The target, a PaaI family thioesterase from Pseudomonadota: MVKMTIEEMAGYLDEVFPQVDGMFGIDRIDDELVVMRLLNHDRHLRPGGTVSGPAMFSLADVVAYVAVLAHVGREALAVTTHCSIDFMRKPEAGVDLLAEGRVLKMGRALAVIDVLLFSEGNRQPVAHASLTYSIPPKRTERAAG

The starting binder, a 70-residue minibinder: SNEIHISMSLDIEPVGDTLKVTMTINITASNPELTEEIEEEVEEFKKHFERLVEIKYGKYFALKEELEEQ

Structure prediction before any mutation:
């Protein structure tokens, strides 16, 4: 079940990613889906007003991280070990970019997250990403079960 | 038509006190006039990647150190 609320997660991201303050919004965190958005601000747009590939990747990465933490809690040492992303369509100028992250597998030491990205208002994905996280065990809490 | 297809994969493996990072970028362009756009995208990804590694693994190493002090 989900171990963090939107408020708790937003506060945590401000703590660990201060350089991205004001870039992302969290729309939804539940057992099935995490939805986040990259806010349409001038500082992360290319000339001409479109979202760049690196910005789209950053959103996919953060959404996947949030999806993992929502299931395992913020005390886990979840780190990305693999990411792939395919850019399928140009994002639309003038609207937020949305990312939908789903946990495909939550194993004992690994998690796999699937992410689809959309321009707000358009259901055709602009990108697809797959991310794998390593989740080391917590040594000090419950060795004895 | 002027199409660019970009796929990227990133593999990060902690090795002792260091990171082994492999980034693969595959770019297919239908028009050779897109060379400058491609070069700009690659440079942007390199910069963004370096920043992400510093942020993500900085947090990881700090937490690991706290746990090992117990």
């Amino acid at each position: 079940m989900v171990k963090m609320t939107i408020e708790e997660m937003a506060g945590y991201l401000d703590e660990v990613f201060p350089q991205v303050d004001g870039m992302f919004g969290i729309d939804r965190i539940d057992d099935e889906l995490v939805v986040m958005r990259l806010l349409n601000h001038d500082r992360h747009l290319r000339p001409g007003g479109t979202v760049s590939g690196p910005a789209m990747f950053s959103l996919a990465d953060v959404v996947a991280y949030v999806a993992v933490l929502a299931h395992v809690g913020r005390e886990a040492l979840a780190v990305t070990t693999h990411c792939s992303i395919d850019f399928m369509r140009k994002p639309e100028a003038g609207v937020d970019l949305l990312a939908e992250g789903r946990v495909l597998k939550m194993g004992r030491a690994l998690a796999v997250i699937d992410v689809l990205l959309f321009s707000e208002g358009n259901r055709q994905p602009v990108a697809h990403a797959s991310l794998t996280y390593s989740i080391p065990p917590k040594r000090t809490e419950r060795a004895a079960g | 038509s002027n199409e660019i297809h970009i796929s990227m994969s990133l593999d990060i493996e902690p090795v002792g006190d260091t990171l082994k990072v492999t980034m693969t970028i595959n770019i297919t362009a239908s028009n050779p006039e897109l060379t400058e756009e491609i070069e700009e995208e690659v440079e942007e990804f390199k910069k963004h990647f370096e920043r992400l590694v510093e942020i993500k693994y900085g947090k990881y190493f700090a937490l690991k150190e706290e746990l090992e002090e117990q």

The site had two parts. The binder's first strand ran alongside the target strand from T81 to F87, joined to it by backbone hydrogen bonds. The binder's helix lay across target P54, F57, V79 and L77, a largely nonpolar surface interrupted by D61, which formed a salt bridge with binder K56. All structures and binding effects described here were computed, and none was measured.

The predicted effect of the first edit, F45->W, was stronger binding. In the binder's helix, the phenylalanine had rested against target G53, P54 and F87. Tryptophan kept those partners and also reached target F57, so its broader ring probably covered this nonpolar patch more fully. The edit was carried forward.

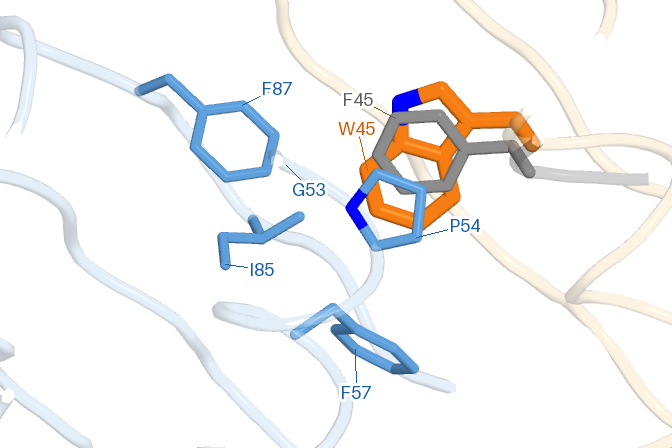
F45->W near target G53, P54, F57 and F87, with the old side chain gray, the new one orange and target residues blue. Only one of the repeated predictions is pictured each time, with dashes for its possible hydrogen bonds; the text counts only contacts that most of the models share.

With E44->L, W45->D and H48->L together, the complex was predicted to be far less stable than the best design so far, and no reliable binding mode emerged. Binder W45 and H48 had both leaned on target P54 and F57, while E44 only grazed P54. Putting a carboxylate on that nonpolar surface is the obvious suspect, though it was never tried alone.

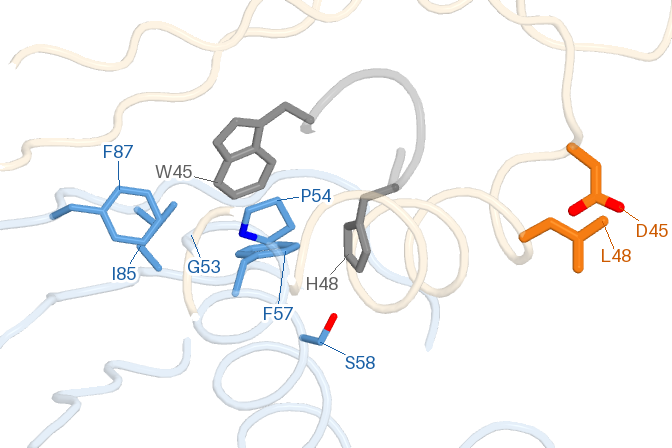
W45->D and H48->L near target P54, F57 and F87, with the variant laid onto the earlier design's pose.

Given L52->F, the next variant was expected to roughly equal the best design so far. The leucine, midway along the helix, had just brushed target D61, whereas the ring settled against both F57 and D61. The extra contact brought no clear benefit, and the edit was not kept.

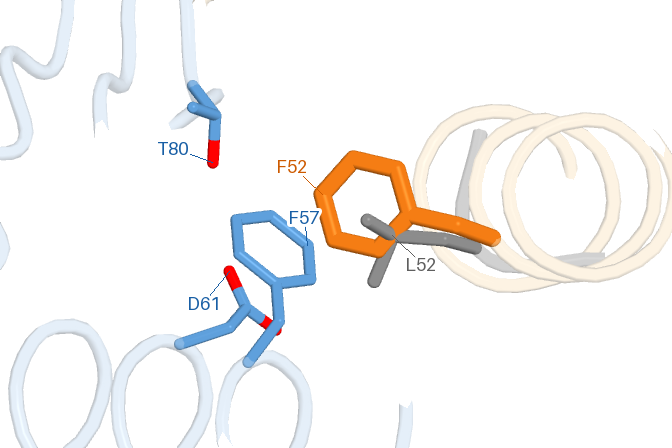
L52->F near target F57, D61 and T80.

The variant combining M8->L, L10->T and E41->Q underperformed in predicted binding and had no dependable pose. On the binder's strand, M8 had touched target F57 and I85, and L10 had touched C83; in the helix, E41 had paired with target R46. Reshaping the strand's nonpolar face or removing the charge could each have hurt. All were discarded.

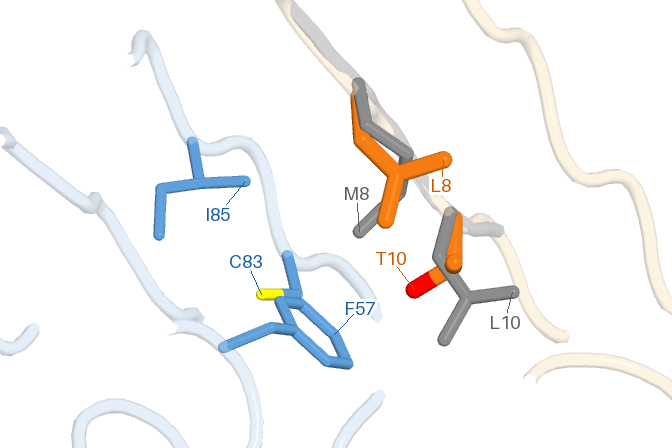
M8->L and L10->T near target F57, C83 and I85.

H5->I made the modelled binder hold the target more tightly, and it was retained. Near the start of the strand, histidine had skimmed target D86 and F87, and isoleucine skimmed only F87. Elsewhere, binder S7 gained a hydrogen bond to target D86 and binder F49 met target P54 and F57, while W45 lost F57. Isoleucine favors strand geometry, so the benefit may have been indirect.

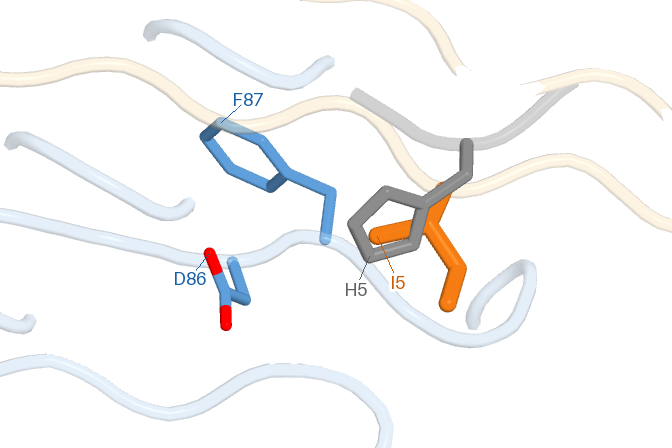
H5->I near target D86 and F87.

The likely effect of Y57->W was to leave predicted binding about where it stood. The helix tyrosine had hydrogen-bonded to target T80, and tryptophan instead lay against target V79. Trading a polar contact for a nonpolar one apparently came out even, and the tyrosine stayed.

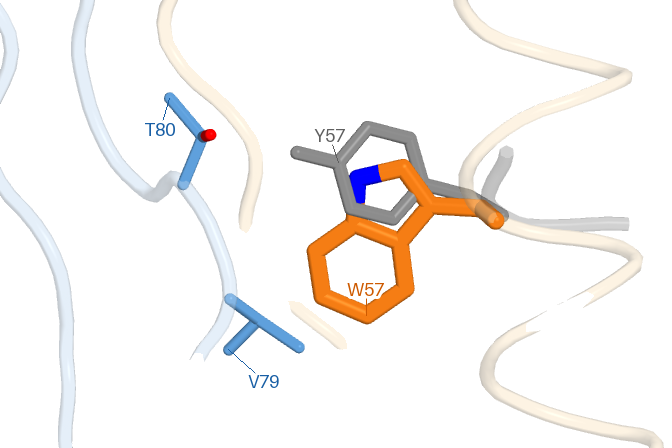
Y57->W near target V79 and T80.

Once the binder acquired I55->F, the computed complex was less stable. Both side chains made only glancing contact with target Q19, but the binder shifted its pose. The ring found no new partner, and the contacts say little more about why it fared worse. It was dropped.

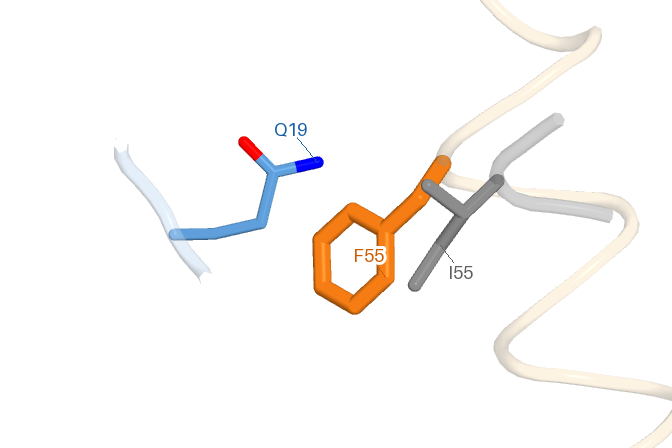
I55->F near target Q19.

Given E39->K, L52->F and Y57->W, the variant was expected to surpass the best design so far, and all three were adopted. Binder position 39 had no lasting target contact either way. F52 replaced light touches with firmer packing against target F57 and D61, while W57 lay against V79 and hydrogen-bonded to the T80 backbone. Binder Y60 also gained target L77 and V79. Each aromatic edit had been neutral alone, so they may have cooperated, but a contribution from K39 cannot be excluded.

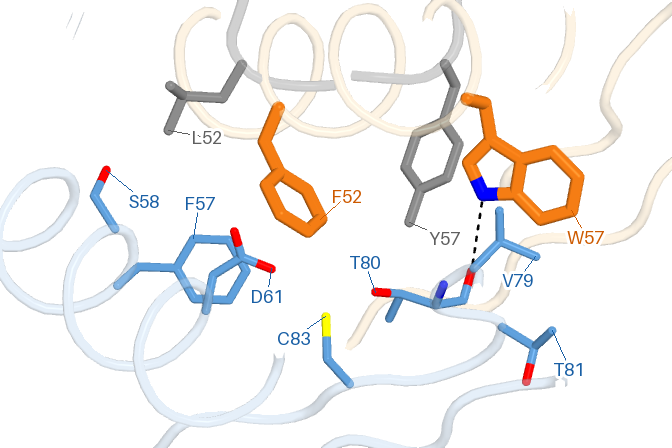
L52->F and Y57->W near target F57, D61, V79 and T80.

The F49->I variant outperformed that design in predicted binding and replaced it. Isoleucine kept this helix position's contacts with target P54 and F57 but gave up F87. Binder L10 and V53 now reached target F57, and binder Y60 reached P136, although the bridge from binder E41 to target R46 disappeared. The compact, branched side chain plausibly let its neighbors close in around F57.

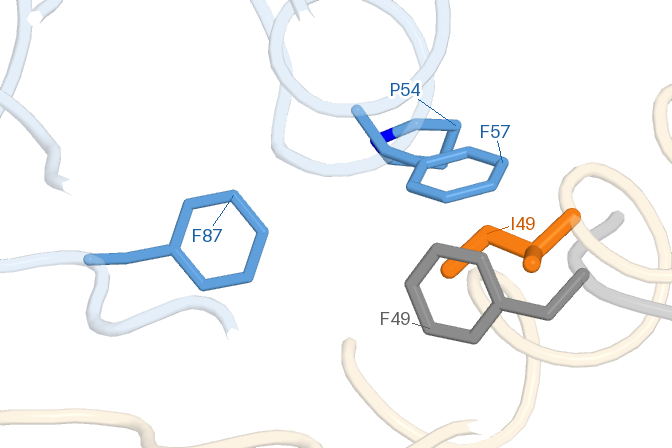
F49->I near target P54, F57 and F87.

Together, L10->R, K56->H and L67->R made the modelled binder grip far less tightly, and were rejected. Binder K56 had touched target F17, bridged to D61 and hydrogen-bonded to Y133; histidine did none of this. R10 took over the D61 bridge, R67 lost the leucine's contact with target L77, and the pose moved, separating binder I49 from target P54 and F57. Supplying the charge from the strand was evidently not enough in this combination.

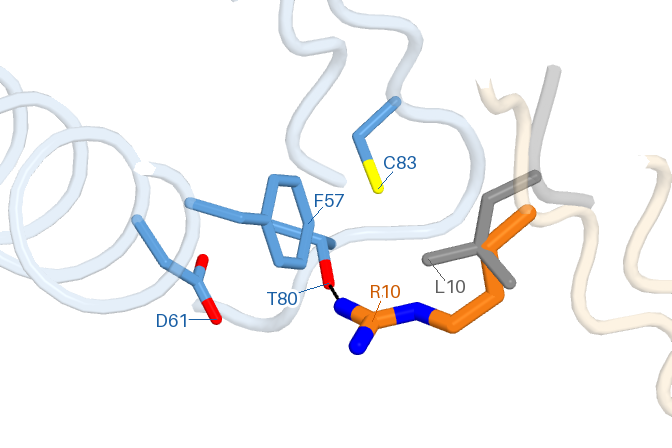
L10->R near target F57, D61, T80 and C83.

The predicted effect of I12->S, W57->V and Q70->E was much weaker binding, so none was kept. S12 preserved the strand pairing with target T81 and added a hydrogen bond to the T80 backbone. At the binder's tip, where glutamine had grazed target R139, E70 made a backbone hydrogen bond to it. Valine, however, lost the tryptophan's hold on target V79 and T80. The new polar contacts probably could not repay the lost packing.

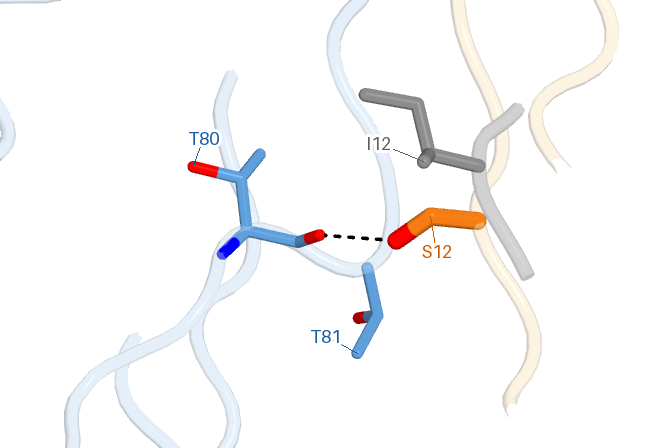
I12->S near target T80 and T81.

With the strand edits I6->V, M8->V and S9->T, the complex was predicted to be about as stable as before. V6 still touched target F87, V8 lost the methionine's side-chain contacts with F57 and I85, and T9, like serine, only skimmed the target strand. The backbone hydrogen bonds survived, and strand-favoring residues may have offset the smaller contact surface. These edits were not taken up.

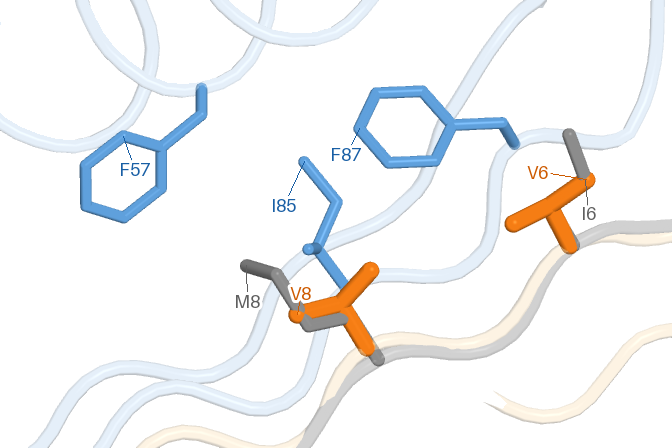
I6->V and M8->V near target F57, I85 and F87.

Given I55->P, the variant was expected to fall far short of the best design so far. The isoleucine's contact with target Q19 vanished, the pose shifted, and binder H48 and I49 both left target P54. Proline lacks the amide hydrogen that a helix needs, so it probably distorted the segment carrying much of the interface. Isoleucine remained.

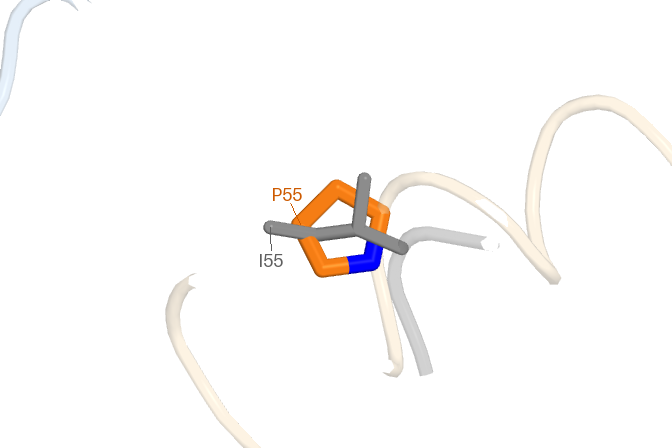
I55->P, with the old binder laid onto the new pose and no target residue close enough to be drawn.

The Y60->W variant badly underperformed in predicted binding and was set aside. Tyrosine had fitted among target L77, V79 and P136, while tryptophan kept only V79. Further along the helix, binder W45 and H48 gained target F57, but I49 lost P54 and F52 lost S58. The larger ring seems to have suited this niche poorly and disturbed the helix's seating.

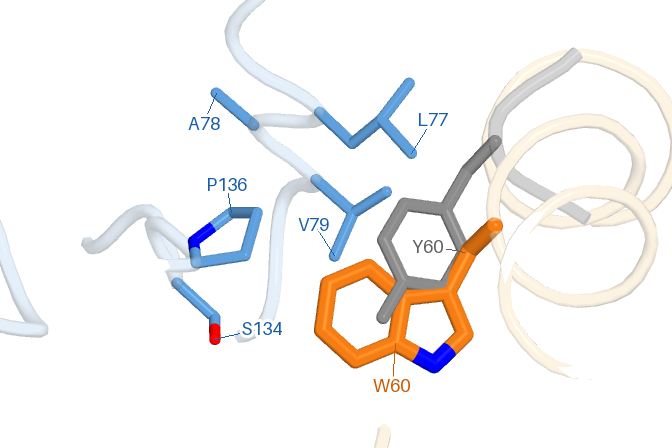
Y60->W near target L77, V79 and P136.

I49->L made the modelled binder hold on far less tightly, and it too was dropped. Leucine retained target F57 but missed P54, while binder L10 lost its packing with target C83 and its hydrogen bond to H82. Since leucine and isoleucine are the same size, shape is the likely explanation: branching next to the backbone seemed to fit here better than either leucine's more distant fork or the original ring.

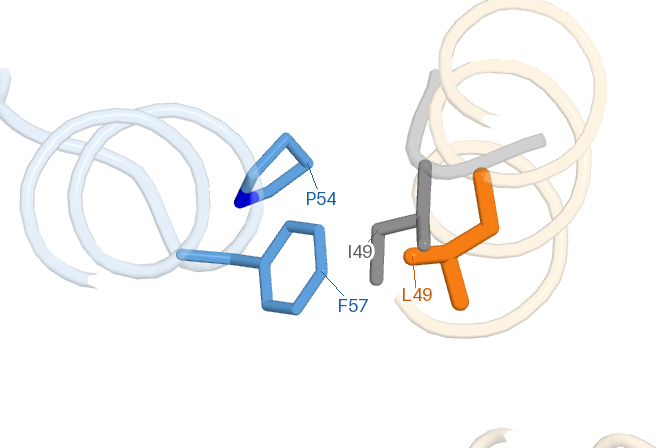
I49->L near target P54 and F57.

E68->D was predicted to make binding neither stronger nor weaker. Near the end of the binder's helix, neither acid had a lasting target contact, so shortening the side chain had little to disturb. Glutamate stayed.

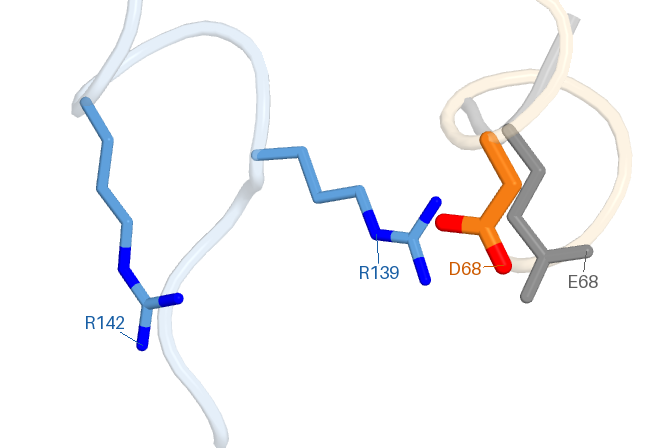
E68->D, with target R139 and R142.

With Q70->M, the computed complex was about as stable as before. The binder's terminal glutamine had only brushed target R139, and methionine found no steady partner, suggesting that this side chain contributed little. The edit was not kept.

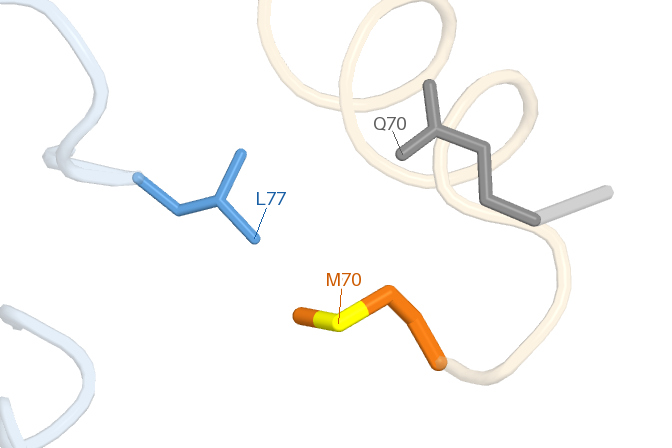
Q70->M and target L77, with the old binder laid onto the new pose.

Given H48->Y, K56->Y and L67->R, the variant was expected to fall far below the best design so far. Y48 extended the histidine's contact with target P54 to F57 and S58, and R67 still touched L77. Y56, though, only grazed target D61 and V79, giving up the lysine's salt bridge and its contacts with F17 and Y133. That loss is a plausible cause, but both variants lacking K56 also carried R67, so their effects cannot be separated.

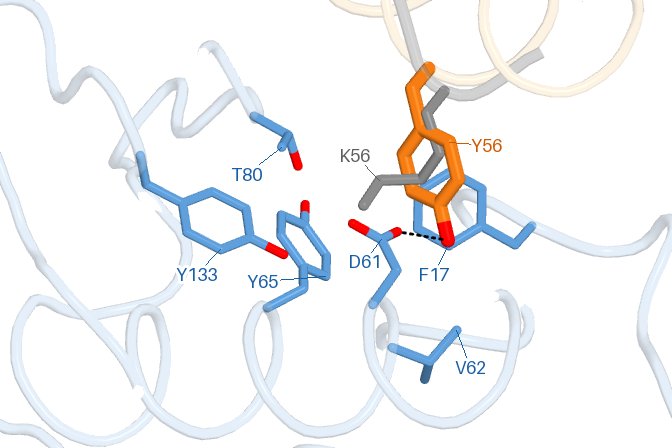
K56->Y near target F17, D61 and Y133.

The best design overall was the one completed by F49->I, which also carried H5->I, E39->K, F45->W, L52->F and Y57->W. It had a confidently modelled interface and was predicted to bind far better than the starting binder.

Its sequence: SNEIIISMSLDIEPVGDTLKVTMTINITASNPELTEEIKEEVEEWKKHIERFVEIKWGKYFALKEELEEQ

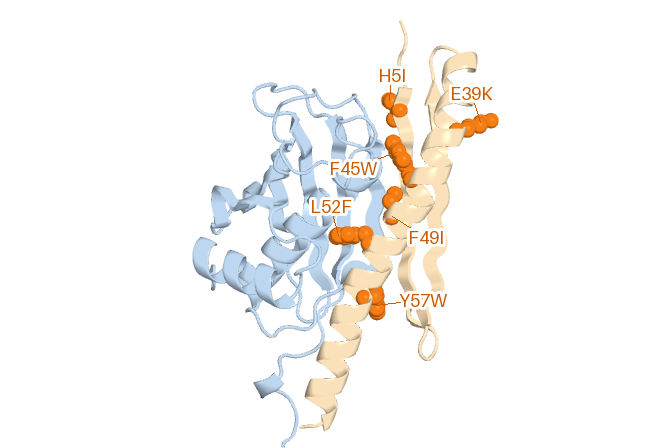
The whole final complex, with the target pale blue, the binder pale orange and the side chains that differ from the start as orange spheres.

For this target, the predictions favor a binder strand whose positions 6, 8, 10 and 12 pair with the backbone from target T81 to F87. Nonpolar side chains suit those positions, with some latitude in size at 6 and 8, and isoleucine is preferred to histidine at 5. On the helix, they favor tryptophan at 45 over target G53, P54 and F87, isoleucine at 49 against P54 and F57, and tyrosine at 60 among L77, V79 and P136. Phenylalanine at 52, beside target F57, and tryptophan at 57, beside V79, are supported as part of a combination. Lysine at 56, facing target D61 and Y133, appears worth preserving, while binder positions 68 and 70 mattered little.

The predictions disfavor proline or phenylalanine at 55, leucine at 49 and tryptophan at 60. On the less direct evidence of combined edits, they also discourage an acid at 45, polar residues at 10 or 12 and a small side chain at 57.